# Side-chain substitutions in a helical minibinder against a DtxR-type protein

The target is an HTH DtxR-type domain-containing protein from Thermoprotei, and the sequence used may be just one domain of it. The binding site is a largely helical surface in its C-terminal half, and the binder is a 64-residue miniprotein. All structures and binding outcomes described here come from computational prediction, and none has been measured experimentally.

Target sequence: MGVKVTKGERKYLTYLYEVEAYGGKRIGTTKIAKALNVSPPTAVEALQKLHNKGLVDFVKRKGVRLTGEGVRIVRRILRKHRILEILFFNSTRLPLEEICQCIEKIDVEIDDKLVDKIYVNLGMPKFCPHGKEIPQW

Starting binder sequence: SIYSILKRFRRYFQEQIKKLYRRFKKGKITKKEYKRERKRLIIEFLKELLELVAILEEEEEEKQ

Residues numbered up to 64 below belong to the binder, and higher numbers belong to the target. In the starting model, binder helix 1 touches target S91, L94 and N121. Helix 2 runs from target E98, past C102, F88 and I110, to K117 and I118. Each mutant is made from the current lead, initially the starting design, and compared with it.

## R38H

R38H, in helix 2, is predicted to bind worse. The original arginine lies against target E98 and forms a salt bridge with it. Histidine is shorter and mostly uncharged, so it probably cannot maintain that pairing, but the mutant's pose is too uncertain to show this.

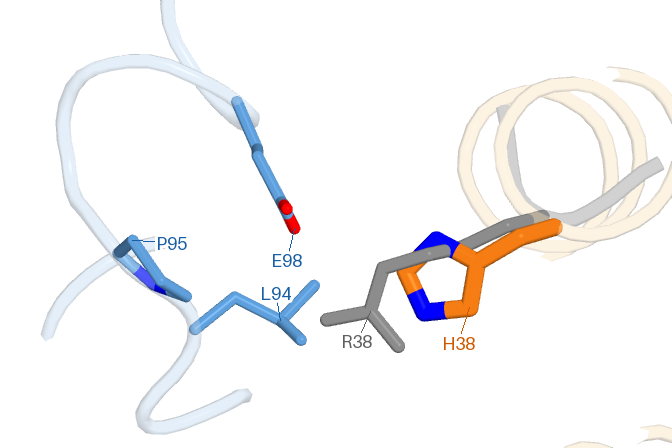
R38H near target L94, P95 and E98, with the old side chain in gray, the new one in orange and target residues in blue. In every panel, a dashed line is a polar contact in that particular model; the text goes by what most predictions agree on, which may be fewer bonds.

## R10Y and L50F

The mutant combining R10Y in helix 1 with L50F in helix 2 underperforms by a wide margin in silico. In the lead, R10 hydrogen-bonds to the backbone of target S91, and L50 rests against F88 and I110. Neither aromatic replacement can be placed reliably, and the loss cannot be divided between them.

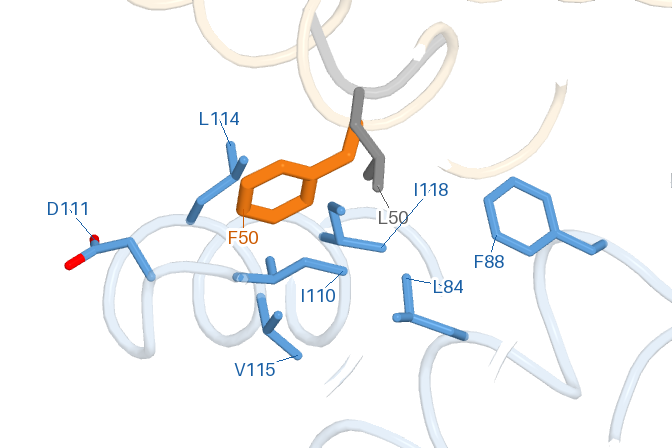
L50F, with the mutant laid onto the earlier design's pose, near target L84, F88, I110 and L114.

## L46A and L49E

Together, L46A and L49E in helix 2 leave predicted binding about the same. A46 keeps target F88 but loses I106, while E49 keeps L87 and exchanges F88 for I118. The binder shifts, gaining helix 1 contacts with target L87 and N121 and losing some with L94 and E98. This rearrangement may offset the removal of the leucines. The lead is unchanged.

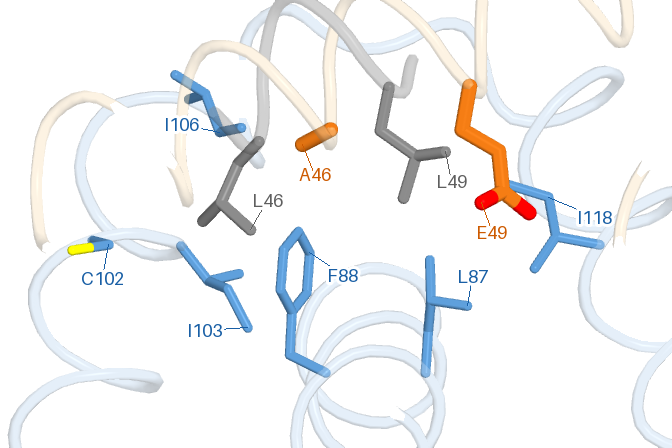
L46A and L49E among target L87, F88, I106 and I118.

## R10L and L50F

Pairing R10L with L50F weakens the modelled interaction. Leucine's side chain cannot hydrogen-bond to target S91, and phenylalanine adds bulk beside F88 and I110, but there is again no dependable pose to inspect. Both mutants containing L50F fall behind, which casts suspicion on it without isolating it.

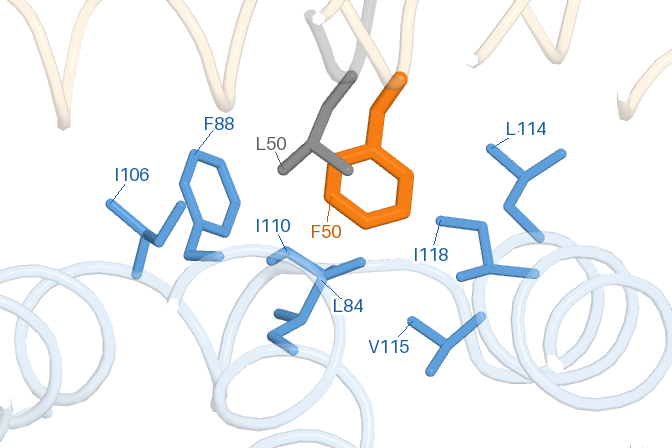
L50F beside target L84, F88, I110 and L114.

## L49Y

L49Y makes no appreciable difference in silico. Like glutamate before it, tyrosine stays against target L87 and trades F88 for I118, while binder I42 loses touch with E98. Position 49 appears to accept quite different side chains, and the lead keeps its leucine.

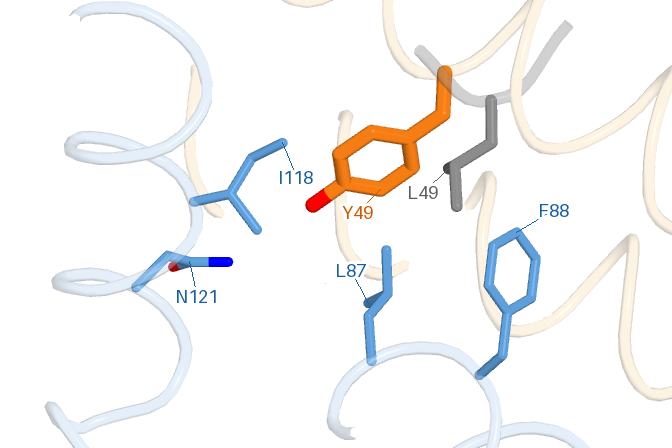
L49Y near target L87, F88, I118 and N121.

## E57F

E57F, late in helix 2, is predicted to bind better. The glutamate touches only target K117, whereas phenylalanine spreads across L114, K117, I118 and N121. The ring probably helps by covering exposed hydrocarbon, which a carboxylate is poorly suited to do. This mutant becomes the current lead.

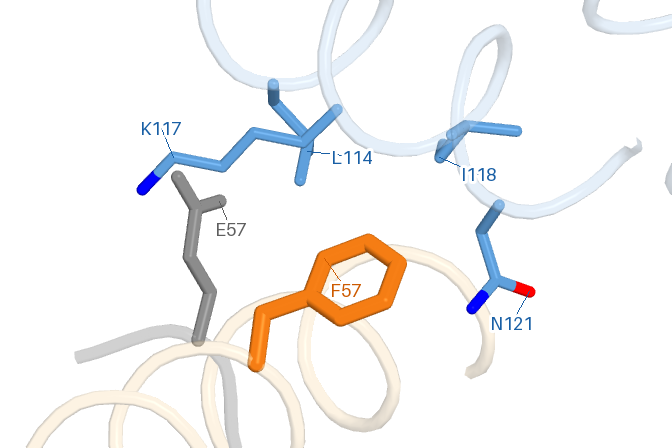
E57F with target L114, K117, I118 and N121, the old binder laid onto the new pose.

## K31E

With K31E, predicted affinity is essentially unchanged. Neither residue makes a lasting contact with the target from this part of helix 2, which probably explains why reversing the charge matters so little. The substitution is not retained.

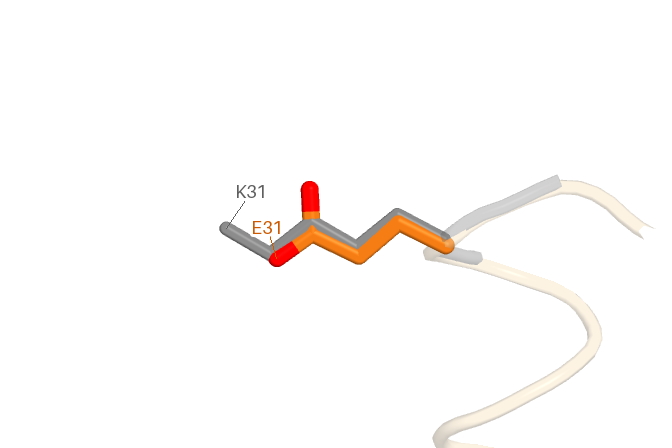
K31E, with no target residue close enough to be drawn.

## R38I

R38I is expected to reduce affinity. The salt bridge to target E98 disappears, and isoleucine finds no stable contact in its place. Binder I2 gains target I118, but I43 loses K105 and F57 loses N121. Taken with R38H, this suggests that the position needs arginine's reach and charge.

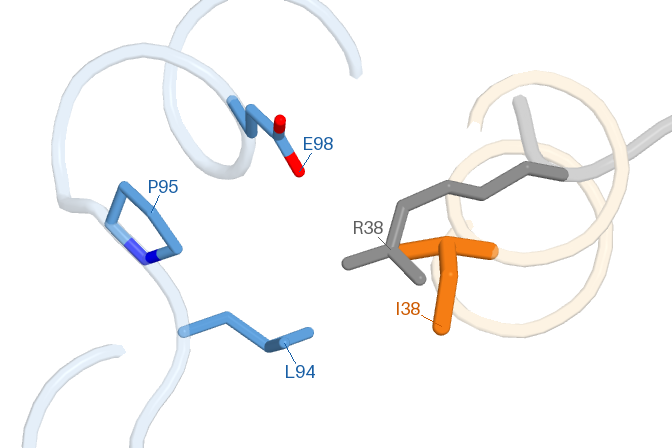
R38I near target L94, P95 and E98.

## L50F

On its own, L50F is predicted to bind worse. In the current lead, leucine sits against target L84, F88 and I110. Phenylalanine keeps I110 but leaves the other two for D111 and L114, suggesting that the ring does not fit the space leucine occupies. It may well have contributed to the earlier paired losses.

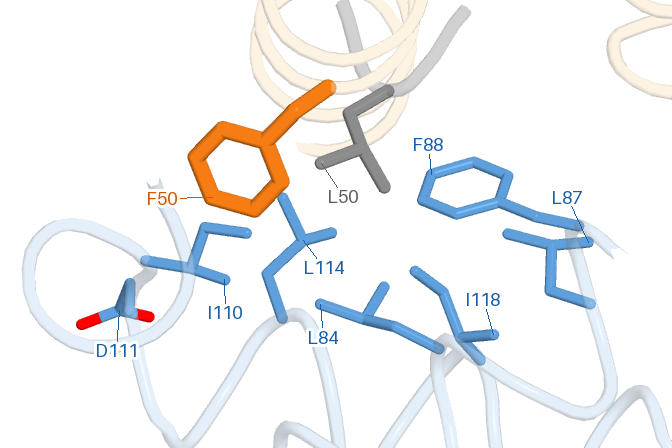
L50F among target L84, F88, I110, D111 and L114.

## F57L and E61Q

The F57L and E61Q mutant performs about as well as the lead in silico and is not adopted. L57 retains target K117, I118 and N121, though not L114. Q61 gives up the glutamate's salt bridge and only grazes K117. A nonpolar residue at 57 therefore seems sufficient without a ring, and the bridge from 61 appears dispensable here.

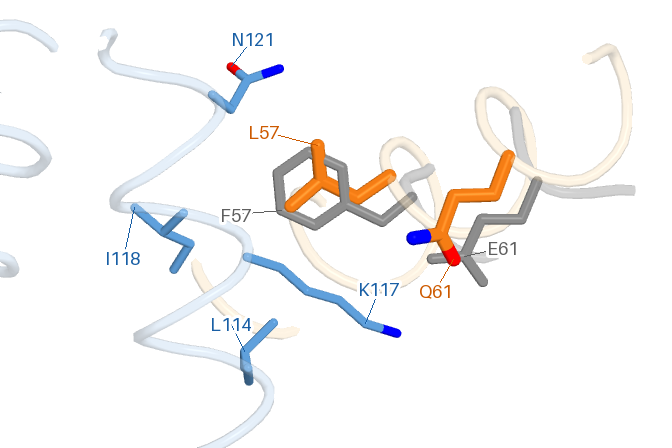
F57L and E61Q beside target L114, K117, I118 and N121.

## L46M

With L46M, the modelled interaction gets stronger. Leucine in the current lead touches only target F88, while methionine also reaches I99, C102, I103 and I106. Binder F45 gains contact with F88 as well. The longer, flexible side chain probably fills this hydrophobic pocket more completely than a branched one. M46 is carried forward.

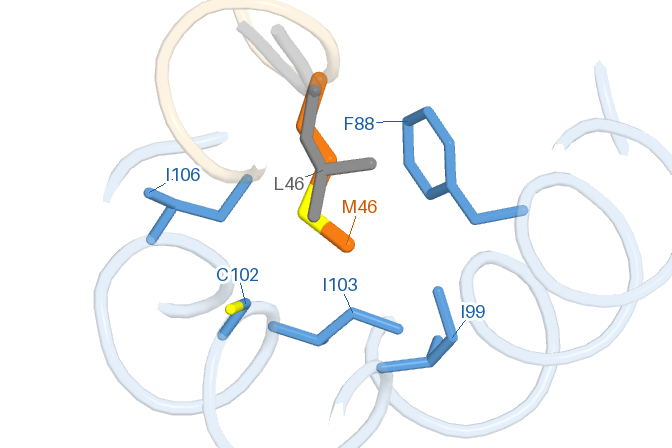
L46M among target F88, I99, C102, I103 and I106.

## R38Y and K39E

R38Y with K39E, both in helix 2, underperforms in silico. Y38 still touches target E98, but through a hydrogen bond instead of a salt bridge. E39 forms a salt bridge with K105, which the lysine only brushes. Elsewhere, binder I42 loses E98 and F57 loses N121. The result fits the other replacements of R38, although the effect of K39E cannot be separated.

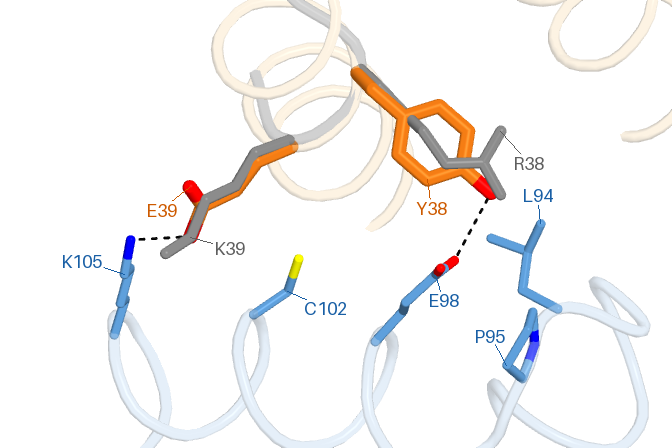
R38Y and K39E near target L94, E98, C102 and K105.

## R10H and I43V

Combining R10H with I43V in helix 2 has little effect on predicted binding. H10 touches target T92 instead of S91, and the like-charge approach to R93 disappears. V43 preserves isoleucine's contacts with C102 and K105. Binder K39 gains a hydrogen bond to Q101 and K47 reaches I106, with no net benefit, so the lead stands.

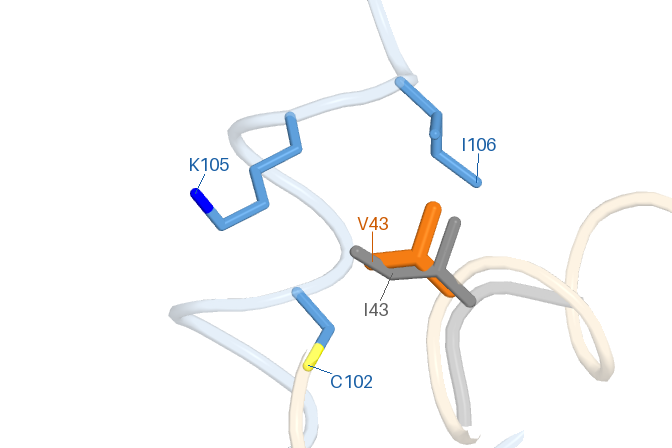
I43V beside target C102, K105 and I106.

## L6M and F13V

L6M and F13V, both in helix 1, are together expected to enhance affinity. M6 keeps target L87 and S91 and extends to L122, while the smaller V13 keeps L94 and adds T92. Binder Y3 now hydrogen-bonds to the backbone of L122, and R10 to the backbones of N90 and S91, although I43 and F45 lose contacts.

Helix 1 seems to seat more closely, but neither substitution can be credited alone. Both enter the current lead.

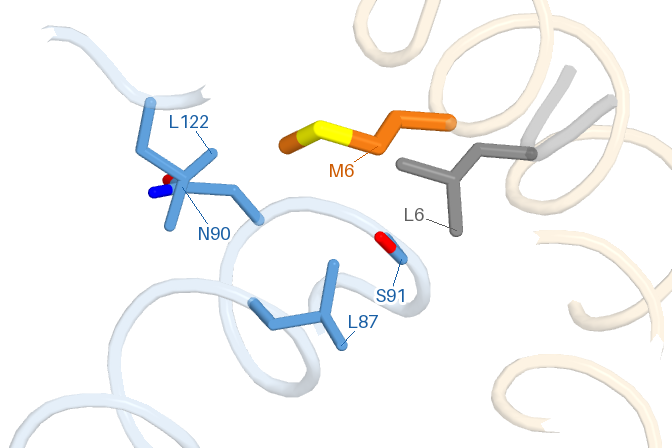
L6M near target L87, N90, S91 and L122.

## K39Q and K47R

The modelled interaction holds steady with K39Q and K47R in helix 2. Q39 stays against target K105 without the lysine's like charge. R47 forms a salt bridge to E109, where K47 has no persistent partner. Both changes look favorable, but exposed charge interactions often contribute little in water. Neither is kept.

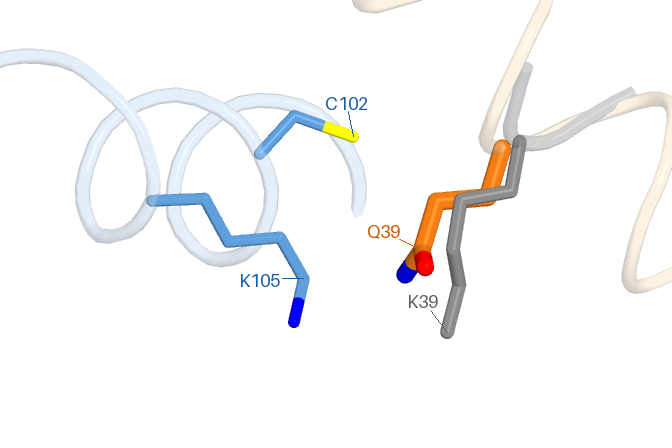
K39Q beside target C102 and K105.

## R10Q

R10Q is predicted to bind about as well as the lead, which stays in place. Glutamine keeps the contacts with target S91 and R93, including the backbone-to-backbone hydrogen bond with S91. It loses both the hydrogen bond to N90 and the charge repulsion with R93, and these effects may roughly cancel.

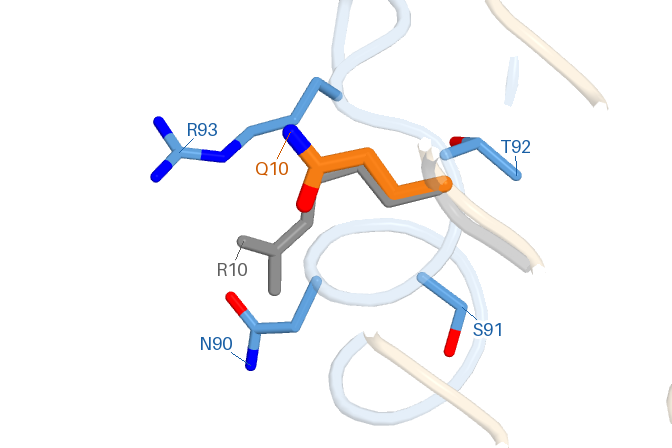
R10Q alongside target N90, S91, T92 and R93.

## R10H and K39Q

R10H together with K39Q is expected to reduce affinity. H10 keeps the backbone bond to target S91 and touches T92 and R93, but loses the bond to N90. Q39 remains against K105. Each substitution has appeared in a neutral pairing, and glutamine at 10 also loses the N90 bond, so the contacts do not readily explain this decline.

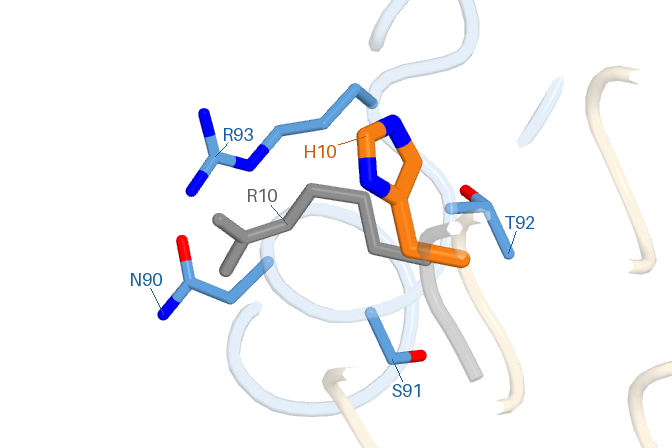
R10H alongside target N90, S91, T92 and R93.

## F9Y and F57R

The mutant carrying F9Y in helix 1 and F57R is predicted to bind far worse. F9 only skims target S91, and Y9 makes no consistent contact. R57 abandons L114, I118 and N121 and places a positive charge beside K117. Binder M6 also loses L122, and V13 loses L94. Repulsion and lost nonpolar cover at 57 are the likelier cause, though F9Y is not tested separately.

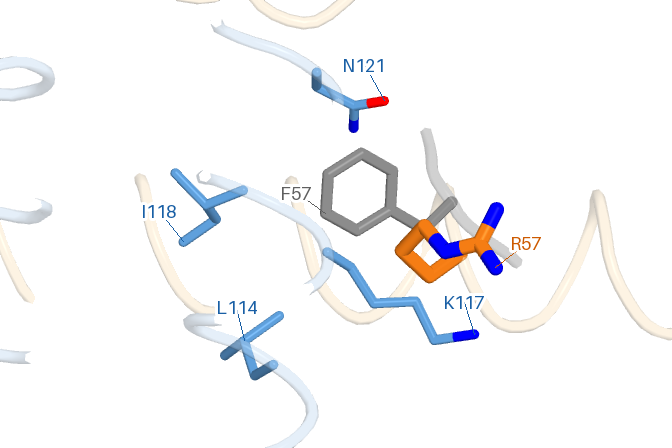
F57R near target L114, K117, I118 and N121.

## I2T

I2T, at the start of helix 1, weakens the modelled interaction. Isoleucine leans on target N121, but the smaller, polar threonine holds no contact. Binder Y3 loses its hydrogen bond to L122, and M6 loses L87 and S91. Despite gains elsewhere, this suggests that I2 helps hold the end of the helix against the target.

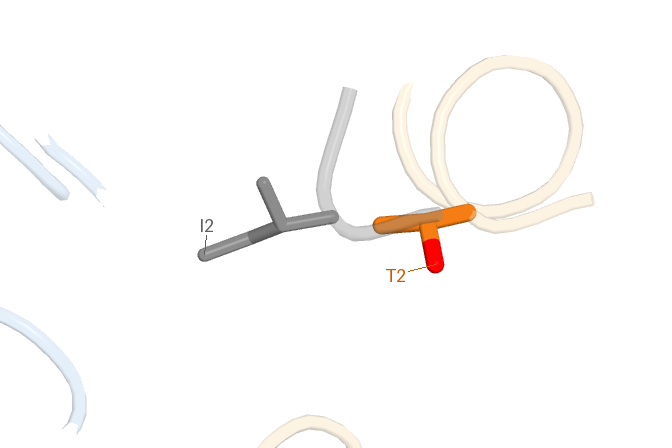
I2T, with the old binder laid onto the new pose and no target residue close enough to be drawn.

## The final design

The best design overall carries L6M, F13V, L46M and E57F. It is predicted to bind far better than the starting design, and its interface is modelled with confidence.

Final binder sequence: SIYSIMKRFRRYVQEQIKKLYRRFKKGKITKKEYKRERKRLIIEFMKELLELVAILFEEEEEKQ

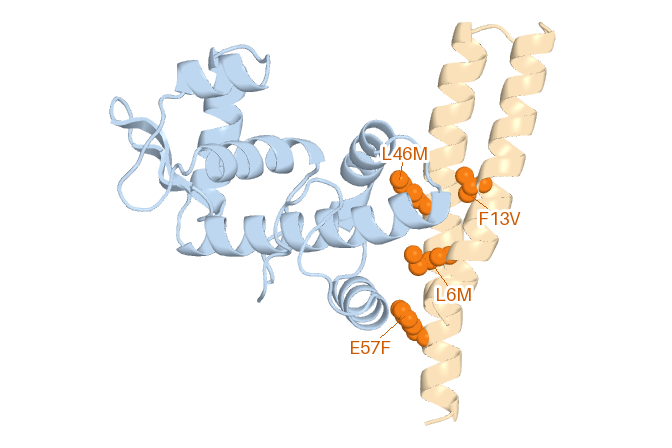
The final complex, with the target in pale blue, the binder in pale orange and side chains that differ from the start as orange spheres.

## What the target wants from a binder

On helix 2, the predictions favor nonpolar side chains matched to the available space. Methionine at 46 reaches into the pocket formed by target F88, I99, C102, I103 and I106, and leucine at 50 fits against F88 and I110. Position 57 prefers a hydrophobic residue over K117 and I118, with phenylalanine effective and leucine apparently comparable. The charge best supported by the mutants is arginine at 38, paired with target E98.

On helix 1, the predictions favor isoleucine at 2 against target N121, and the combination of M6 and V13, which contact L87, S91, L122, T92 and L94. Position 10 accepts arginine or glutamine. Positions 31 and 49 appear tolerant, and new salt bridges from 39 or 47 bring no predicted gain in the pairs tried.

The changes to avoid, on these predictions, are replacing R38, putting phenylalanine at 50, using threonine at 2, and placing a charged residue at 57, probably above all a positive one next to target K117.